Client: How does a small protein grip a site where greasy helical side chains sit beside charged loops and exposed backbone? The target is a Hedgehog/Intein (Hint) domain-containing protein from Alphaproteobacteria.

Its sequence is MKPNTVGCVSGKTPQTGQYAPYANRDTGLLKGTTLLTLEGEMPVEFINVGDKVITRDSGITRILHIQRSTRLVHTIELAAGSLGHTRPERDVVLAGDQMCLIRDWRAQAMFGADRALVAARTLVDGEFIRDQGMQEQTLFQFFCDGPHILYADGLEVSTADGARARGQVLHAA

The starting minibinder is QLERLRRRWLRAGNHRVPSEVDEENNVAYREVETKDYIYFVRLSYDPETGLITGIRMLERIPAPQ

Backbone model:
Amino acid sequence: MKPNTVGCVSGKTPQTGQYAPYANRDTGLLKGTTLLTLEGEMPVEFINVGDKVITRDSGITRILHIQRSTRLVHTIELAAGSLGHTRPERDVVLAGDQMCLIRDWRAQAMFGADRALVAARTLVDGEFIRDQGMQEQTLFQFFCDGPHILYADGLEVSTADGARARGQVLHAA
Amino acid sequence: QLERLRRRWLRAGNHRVPSEVDEENNVAYREVETKDYIYFVRLSYDPETGLITGIRMLERIPAPQ
Repeated sequence: MKPNTVGCVSGKTPQTGQYAPYANRDTGLLKGTTLLTLEGEMPVEFINVGDKVITRDSGITRILHIQRSTRLVHTIELAAGSLGHTRPERDVVLAGDQMCLIRDWRAQAMFGADRALVAARTLVDGEFIRDQGMQEQTLFQFFCDGPHILYADGLEVSTADGARARGQVLHAA
Repeated sequence: QLERLRRRWLRAGNHRVPSEVDEENNVAYREVETKDYIYFVRLSYDPETGLITGIRMLERIPAPQ
């Protein structure tokens, strides 16, 4: 069985149409970000198709496809602990449209909800969560048997095929 | 003025219309009560689209039991 590494090559991924619509979105985990896997925390650049990841919503699931690109990306810097409850566990950078699950006062303040998926760019506070503008970044988009919430440096983040911010609020369905 | 913002705010997918808005600085203010706290919050927004572009807690006080 071949690992499906074709999806992780930059820009010109030759693979299937079902993943192509996500390729140019500013979503995905940036190189150097760690993802919680069955083997522990692994830098995203070392994860392969077939690896098992820990999800918030479904327990363990398998990576079925990976898309990688290097380009200018809207970049958001989150200081360790900036989302409360010691989250993230360390300083982390996210793509601006990366969807994060928020289960604190922010979800209530923005949407009147107990939890919400929000784009990282929405979380900017100018102090601990800062907009770094467009920066060259290597993004990794992971695809499983469907949308999932993964653990990235302690943050709860959606896979690229998850709900997209059409406005401000995506309540968990 | 507020009616136009209200329409854009709702079209952007937001479920609540701010009652206190500083249109000069494109910020809105909101109080939100949760189980443990009342939060006083400033929301930044894009005036063209109504999208929230930032969020900051100004103050937090214990909620009534």

Consultant: It has to cover nonpolar surface without leaving buried polar groups unpaired. Here the target offers Trp105, Ala109 and Met110 on a helix, with Asp125 and Glu127 in a nearby loop. Every structure and binding effect we discuss is computed, and none is measured.

Client: The first binder variant is H15N+T34Y. His15 only grazes target Phe111, and Thr34, on strand 3, has no lasting contact. What happens?

Consultant: Computed binding goes up, making this the incumbent, the design that further edits build on. The pose shifts, and Tyr34 lies against target Asp104 and Trp105 while hydrogen bonding to the Arg103 backbone. Asn15 has no stable partner, so tyrosine's ring and hydroxyl are the likelier cause, though the edits come together.

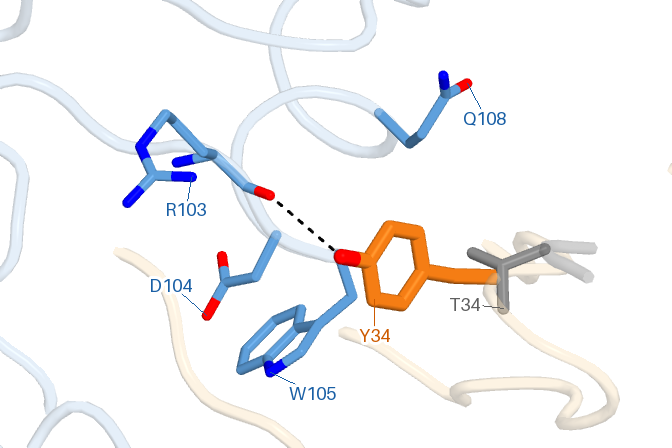
T34Y beside target Arg103, Asp104 and Trp105, with the old side chain gray, the new one orange and target residues blue. These views use one predicted model apiece and draw its polar contacts as dashes; only those that persist from model to model count as bonds in the text.

Client: What about Y34T+G50L+L51I+T53I? Tyr34 has those contacts, loop residue Gly50 pairs with the backbone of target Leu170, Leu51 meets target Gly167 and Val169, and Thr53 skims the target around Thr122.

Consultant: It comes out behind in the prediction. Thr34 and Leu50 hold nothing, Ile51 moves to target Arg166, and binder strand 5 loses its backbone bond to target Val124 and salt bridge to Glu127. The cost is probably shared.

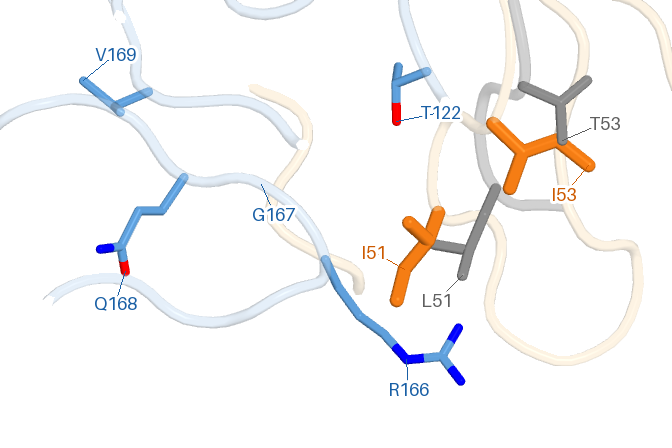
L51I and T53I near target Thr122, Arg166, Gly167 and Val169.

Client: And R30G+I52M+G54N+R56Y? Arg30 bonds to the backbone of target Ala109, Ile52 touches target Met110 and Gln168, Gly54 brushes target Thr122 and Val124, and Arg56 forms the bridge to target Glu127.

Consultant: The modelled interaction gets weaker. Asn54 bonds to target backbone and Tyr56 to target Glu127, but the salt bridge and Arg30's bond vanish, as does binder Ile55's backbone bond to target Val124. The new hydrogen bonds apparently fail to compensate.

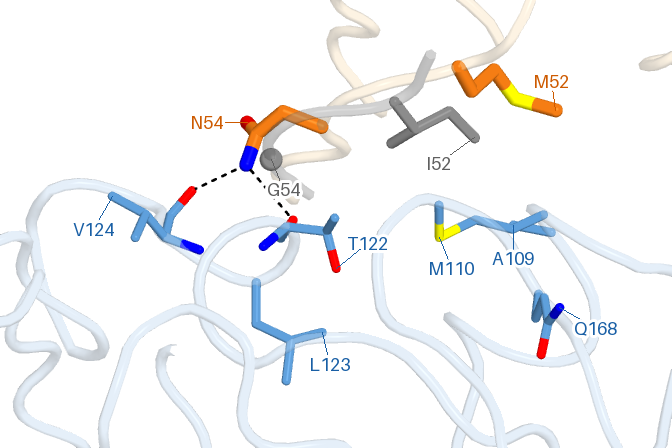
I52M and G54N with target Met110, Thr122, Val124 and Gln168.

Client: Take S19N+R30Q+Y34A. Ser19 scarcely reaches target Ala173, while Arg30 and Tyr34 both bond to target backbone.

Consultant: This variant is far less likely to bind, by the model, and has no reliable placement. Alanine lacks Tyr34's ring and hydroxyl, and glutamine lacks Arg30's charge, so either loss could matter.

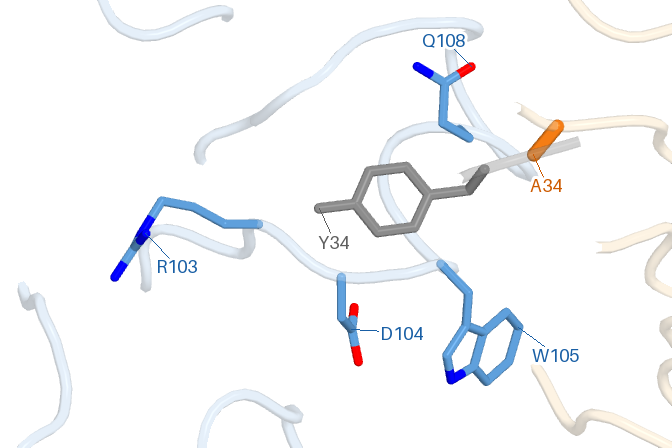
Y34A beside target Arg103, Asp104, Trp105 and Gln108.

Client: How does R30M+Y34T fare, replacing the same links to target Ala109 and Arg103?

Consultant: Computed binding goes down sharply, leaving the pose uncertain. Methionine cannot donate arginine's hydrogen bond, and threonine is much shorter than tyrosine. The starting design docks with Thr34, so losing both links together may be the trouble.

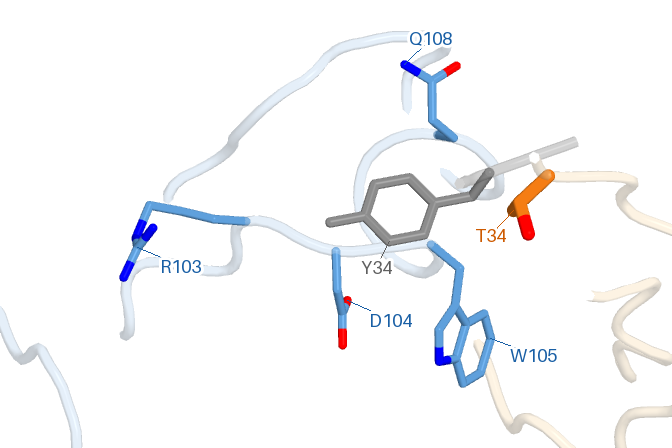
Y34T, overlaid on the earlier pose, near target Arg103, Asp104 and Trp105.

Client: R30V+G54F changes the arginine at target Ala109 and the glycine close to target Thr122 and Val124. What is the result?

Consultant: It is expected to reduce affinity greatly. No dependable pose emerges, so I can only infer that valine forfeits the hydrogen bond and phenylalanine may crowd the target's backbone.

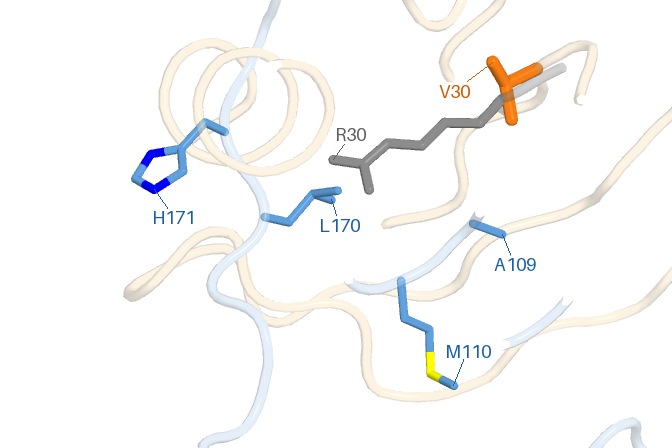
R30V, overlaid on the earlier pose, near target Ala109 and Met110.

Client: Consider V21A+E33Y+Y39L+I55L. Val21 has no target partner, Glu33 grazes target Gln108, and Tyr39 rests on target Trp105. Ile55 nestles among target Trp105, Arg106, Met110 and Leu123.

Consultant: The prediction puts it behind. Leu39 still meets target Trp105, and Leu55 keeps its backbone bond but leaves target Met110. Binder Tyr34 also loses its hydrogen bond. Side-chain shape may matter as well as greasiness, though no edit is isolated.

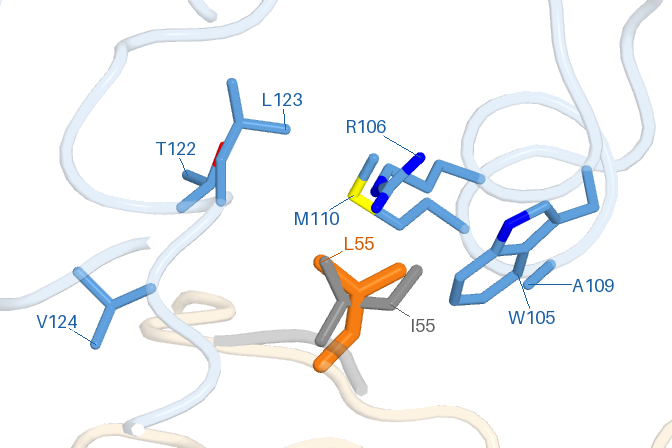
I55L among target Trp105, Arg106, Met110, Leu123 and Val124.

Client: What of Y34P+V41I? Both old residues touch target Trp105, and Val41, on strand 4, also meets target Ala109.

Consultant: The modelled interaction gets much weaker, with no trustworthy pose. Proline removes the aromatic ring and may distort the strand, so this says little about Ile41 itself.

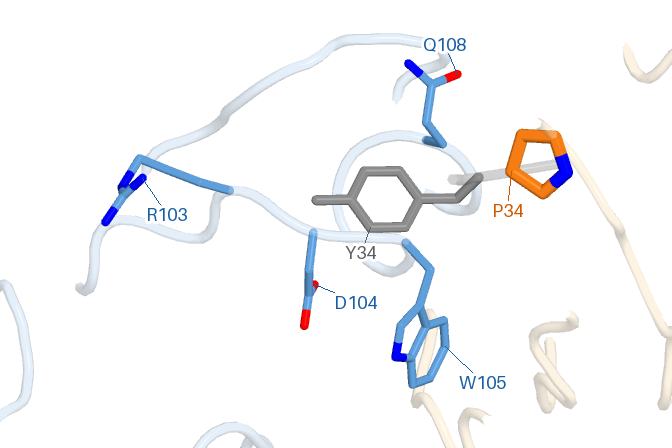
Y34P, overlaid on the earlier pose, beside target Arg103, Asp104 and Trp105.

Client: In L43F+R56K, Leu43 on strand 4 only skims target Ala109, Met110 and Leu170. Arg56 lies against target Asp125 and pairs with Glu127. Which way does it go?

Consultant: It comes out ahead in the prediction and becomes the incumbent. Phe43 settles on target Ala109 and Met110, although binder Ile52 loses touch with that methionine. Lys56 preserves arginine's contacts, so the larger ring filling spare space is a plausible explanation.

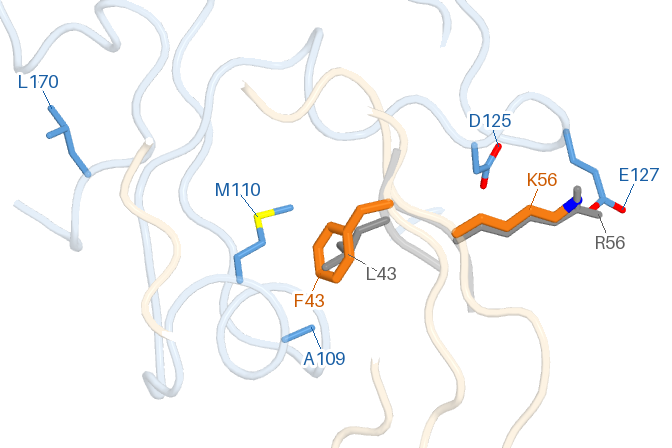
L43F and R56K with target Ala109, Met110, Asp125 and Glu127.

Client: And R11Q+R30Y? Arg11 has no regular contact, and Arg30 still bonds to the backbone of target Ala109.

Consultant: Computed binding drops steeply. Tyr30 rests on target Leu170 instead, and Gln11 stays unengaged. That packing seems a poor exchange for the hydrogen bond, though the lost positive charges could also contribute.

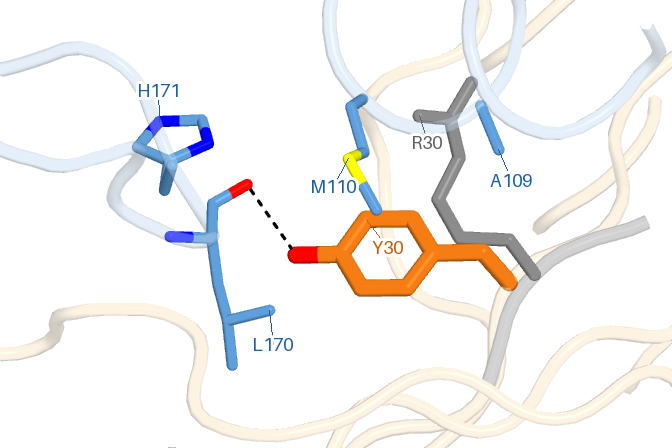
R30Y near target Ala109, Met110 and Leu170.

Client: R30F+V32H changes that arginine along with Val32, which sits against target Gln108 and Ala109. What follows?

Consultant: By the model, it is much less likely to bind, and its placement is unresolved. Phenylalanine cannot supply the side-chain hydrogen bond, and histidine may be too large or polar for valine's spot.

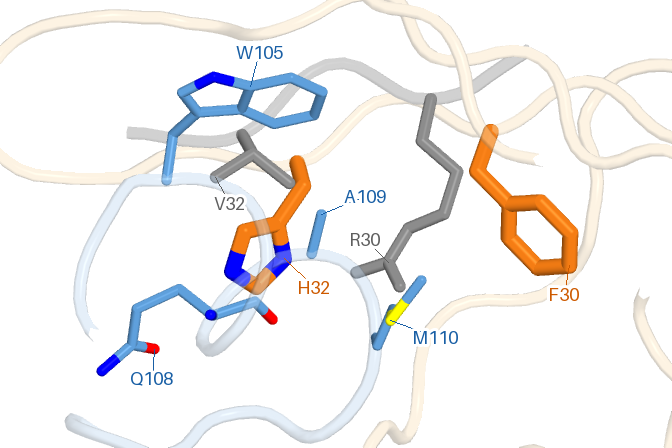
R30F and V32H with target Trp105, Gln108, Ala109 and Met110.

Client: How about R16E+E31P+E33K+E59D? Among these strand residues, only Glu33 even grazes the target, at Gln108.

Consultant: These edits are expected to enhance affinity, and all pass into the incumbent. Lys33 remains marginal and the others make no steady contact, while binder Tyr45 gains packing against target Leu170. The contacts do not clearly explain the gain.

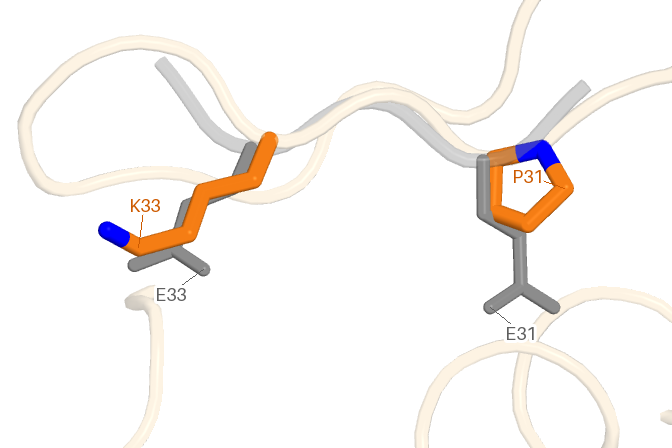
E31P and E33K, with no target residue close enough to draw.

Client: Next is N15G+Y34F+Y39D+I55Y. Asn15 brushes target Gln108, while Tyr34, Tyr39 and Ile55 all touch target Trp105.

Consultant: It falls far behind in the prediction, without a credible pose. Possible causes include removing Tyr34's hydroxyl, putting a charge beside the target's tryptophan and crowding Ile55's niche, but they cannot be separated.

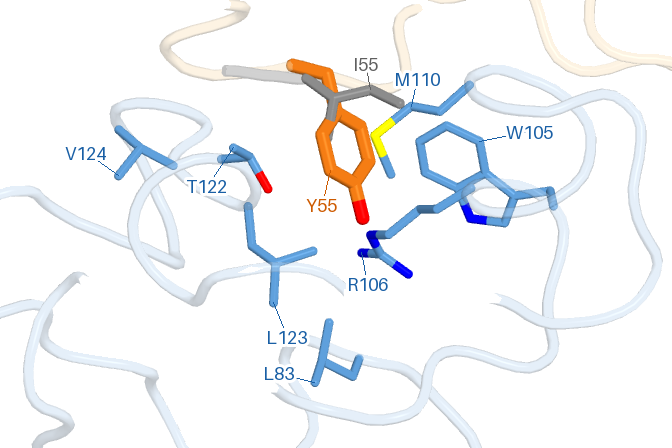
I55Y, overlaid on the earlier pose, among target Trp105, Arg106, Met110 and Leu123.

Client: What does S19Y+Y39W do? Ser19 lightly touches target His171, and Tyr39, on strand 4, leans on target Trp105.

Consultant: The modelled interaction weakens greatly. Tyr19 finds no partner, Trp39 meets target Glu127 and Phe128 in place of Trp105, and binder Tyr34 loses its hydrogen bond. The bigger ring may upset the fit around the target's tryptophan.

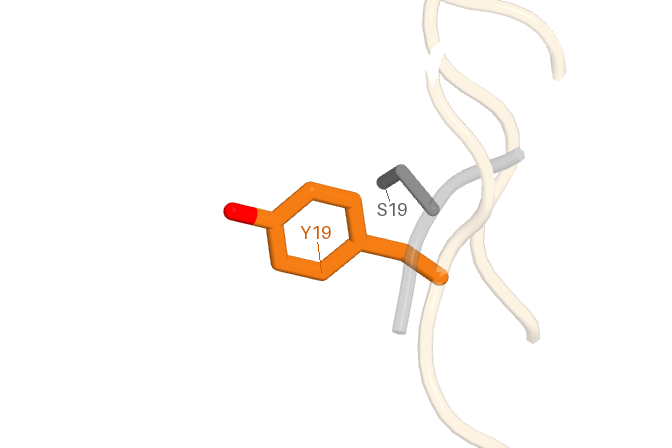
S19Y, with the old binder overlaid on the new pose and no target residue near enough to draw.

Client: And R7P+S19V+M57A? Arg7 makes no lasting contact, Ser19 grazes target His171, and Met57, on strand 5, lies on target Trp105.

Consultant: Computed binding rises, giving a new incumbent. Ala57 still touches target Trp105, while Pro7 and Val19 have no stable partners. The pose shifts, bringing binder Ala12 onto target Met110 and Phe111 and letting binder Asn15 bond to that methionine's backbone. A smaller residue 57 may permit this seating, but the other edits could too.

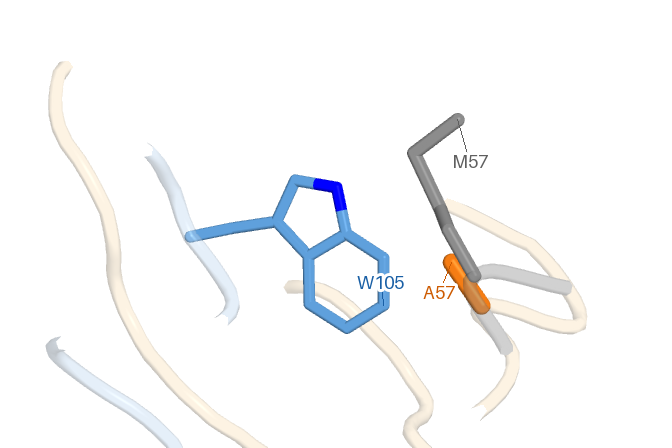
M57A beside target Trp105.

Client: Take V32L+F43Y+I55Y. Val32 touches target Gln108 and Ala109, Phe43 covers target Ala109 and Met110, and Ile55 holds its niche and its bond to target Val124.

Consultant: A large reduction in affinity is expected. Leu32 keeps valine's partners, but Tyr43 leaves target Met110 and bonds to the Ala109 backbone. Tyr55 loses target Leu123 and Val124, pairing instead with the backbone of target His171 and Ala173. Added bulk probably pushes the binder out of position.

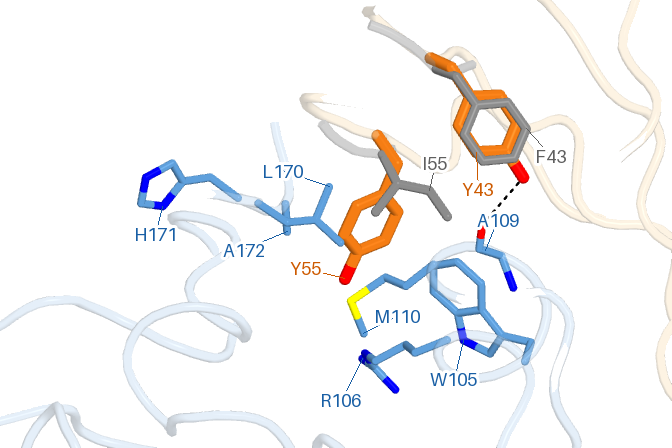
F43Y and I55Y, with the old binder overlaid on the new pose, near target Trp105, Ala109, Met110 and His171.

Client: What about G50M+I61R? Neither the loop glycine nor Ile61, on strand 5, has a steady target contact in the incumbent.

Consultant: The model rates it less likely to bind. Met50 makes a backbone bond with target Leu170, but in the shifted pose binder Ala12 and Asn15 lose their hold on target Met110. Contact with the target's tail seems to come at the expense of its helix.

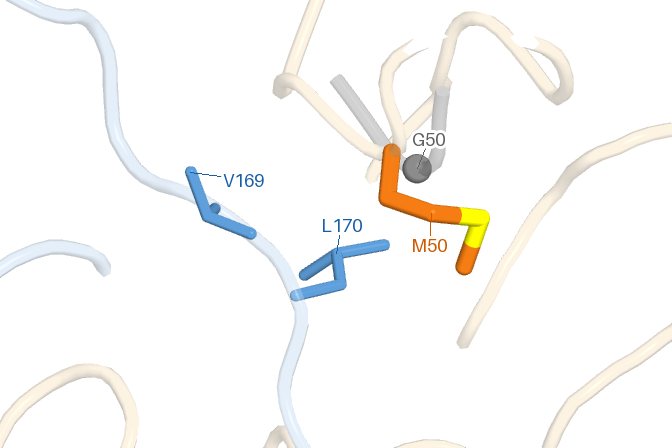
G50M beside target Val169 and Leu170.

Client: Which design is best overall?

Consultant: The incumbent, carrying R7P+H15N+R16E+S19V+E31P+E33K+T34Y+L43F+R56K+M57A+E59D. It comes out far ahead of the start in the prediction, with a confidently modelled interface.

Its sequence is QLERLRPRWLRAGNNEVPVEVDEENNVAYRPVKYKDYIYFVRFSYDPETGLITGIKALDRIPAPQ

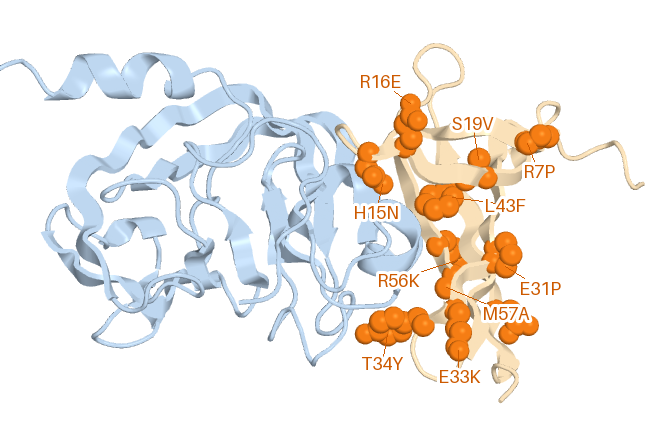
The whole final complex, with the target pale blue, the binder pale orange and side chains that differ from the start as orange spheres.

Client: So what does this target want from a binder?

Consultant: The predictions favor a sheet fitted closely over target Trp105, Ala109 and Met110. On the binder, that means tyrosine at 34 for packing and a hydrogen bond, aromatic rings at Tyr39 and Phe43, and compact nonpolar side chains at Ala12, Val17, Val32, Val41 and Ala57. Binder Ile52 and Ile55 extend the nonpolar cover, with Ile55 pairing to the backbone of target Val124. Binder Asn15 adds a hydrogen bond, and a positive residue at 56 meets target Glu127.

They disfavor variants that remove Tyr34, enlarge position 32, 39 or 55, or trade helix contacts for the target's tail. Every variant replacing binder Arg30 also falls behind, although that residue is not among the final design's main contacts. Since the edits always come in groups, each of these preferences remains an inference.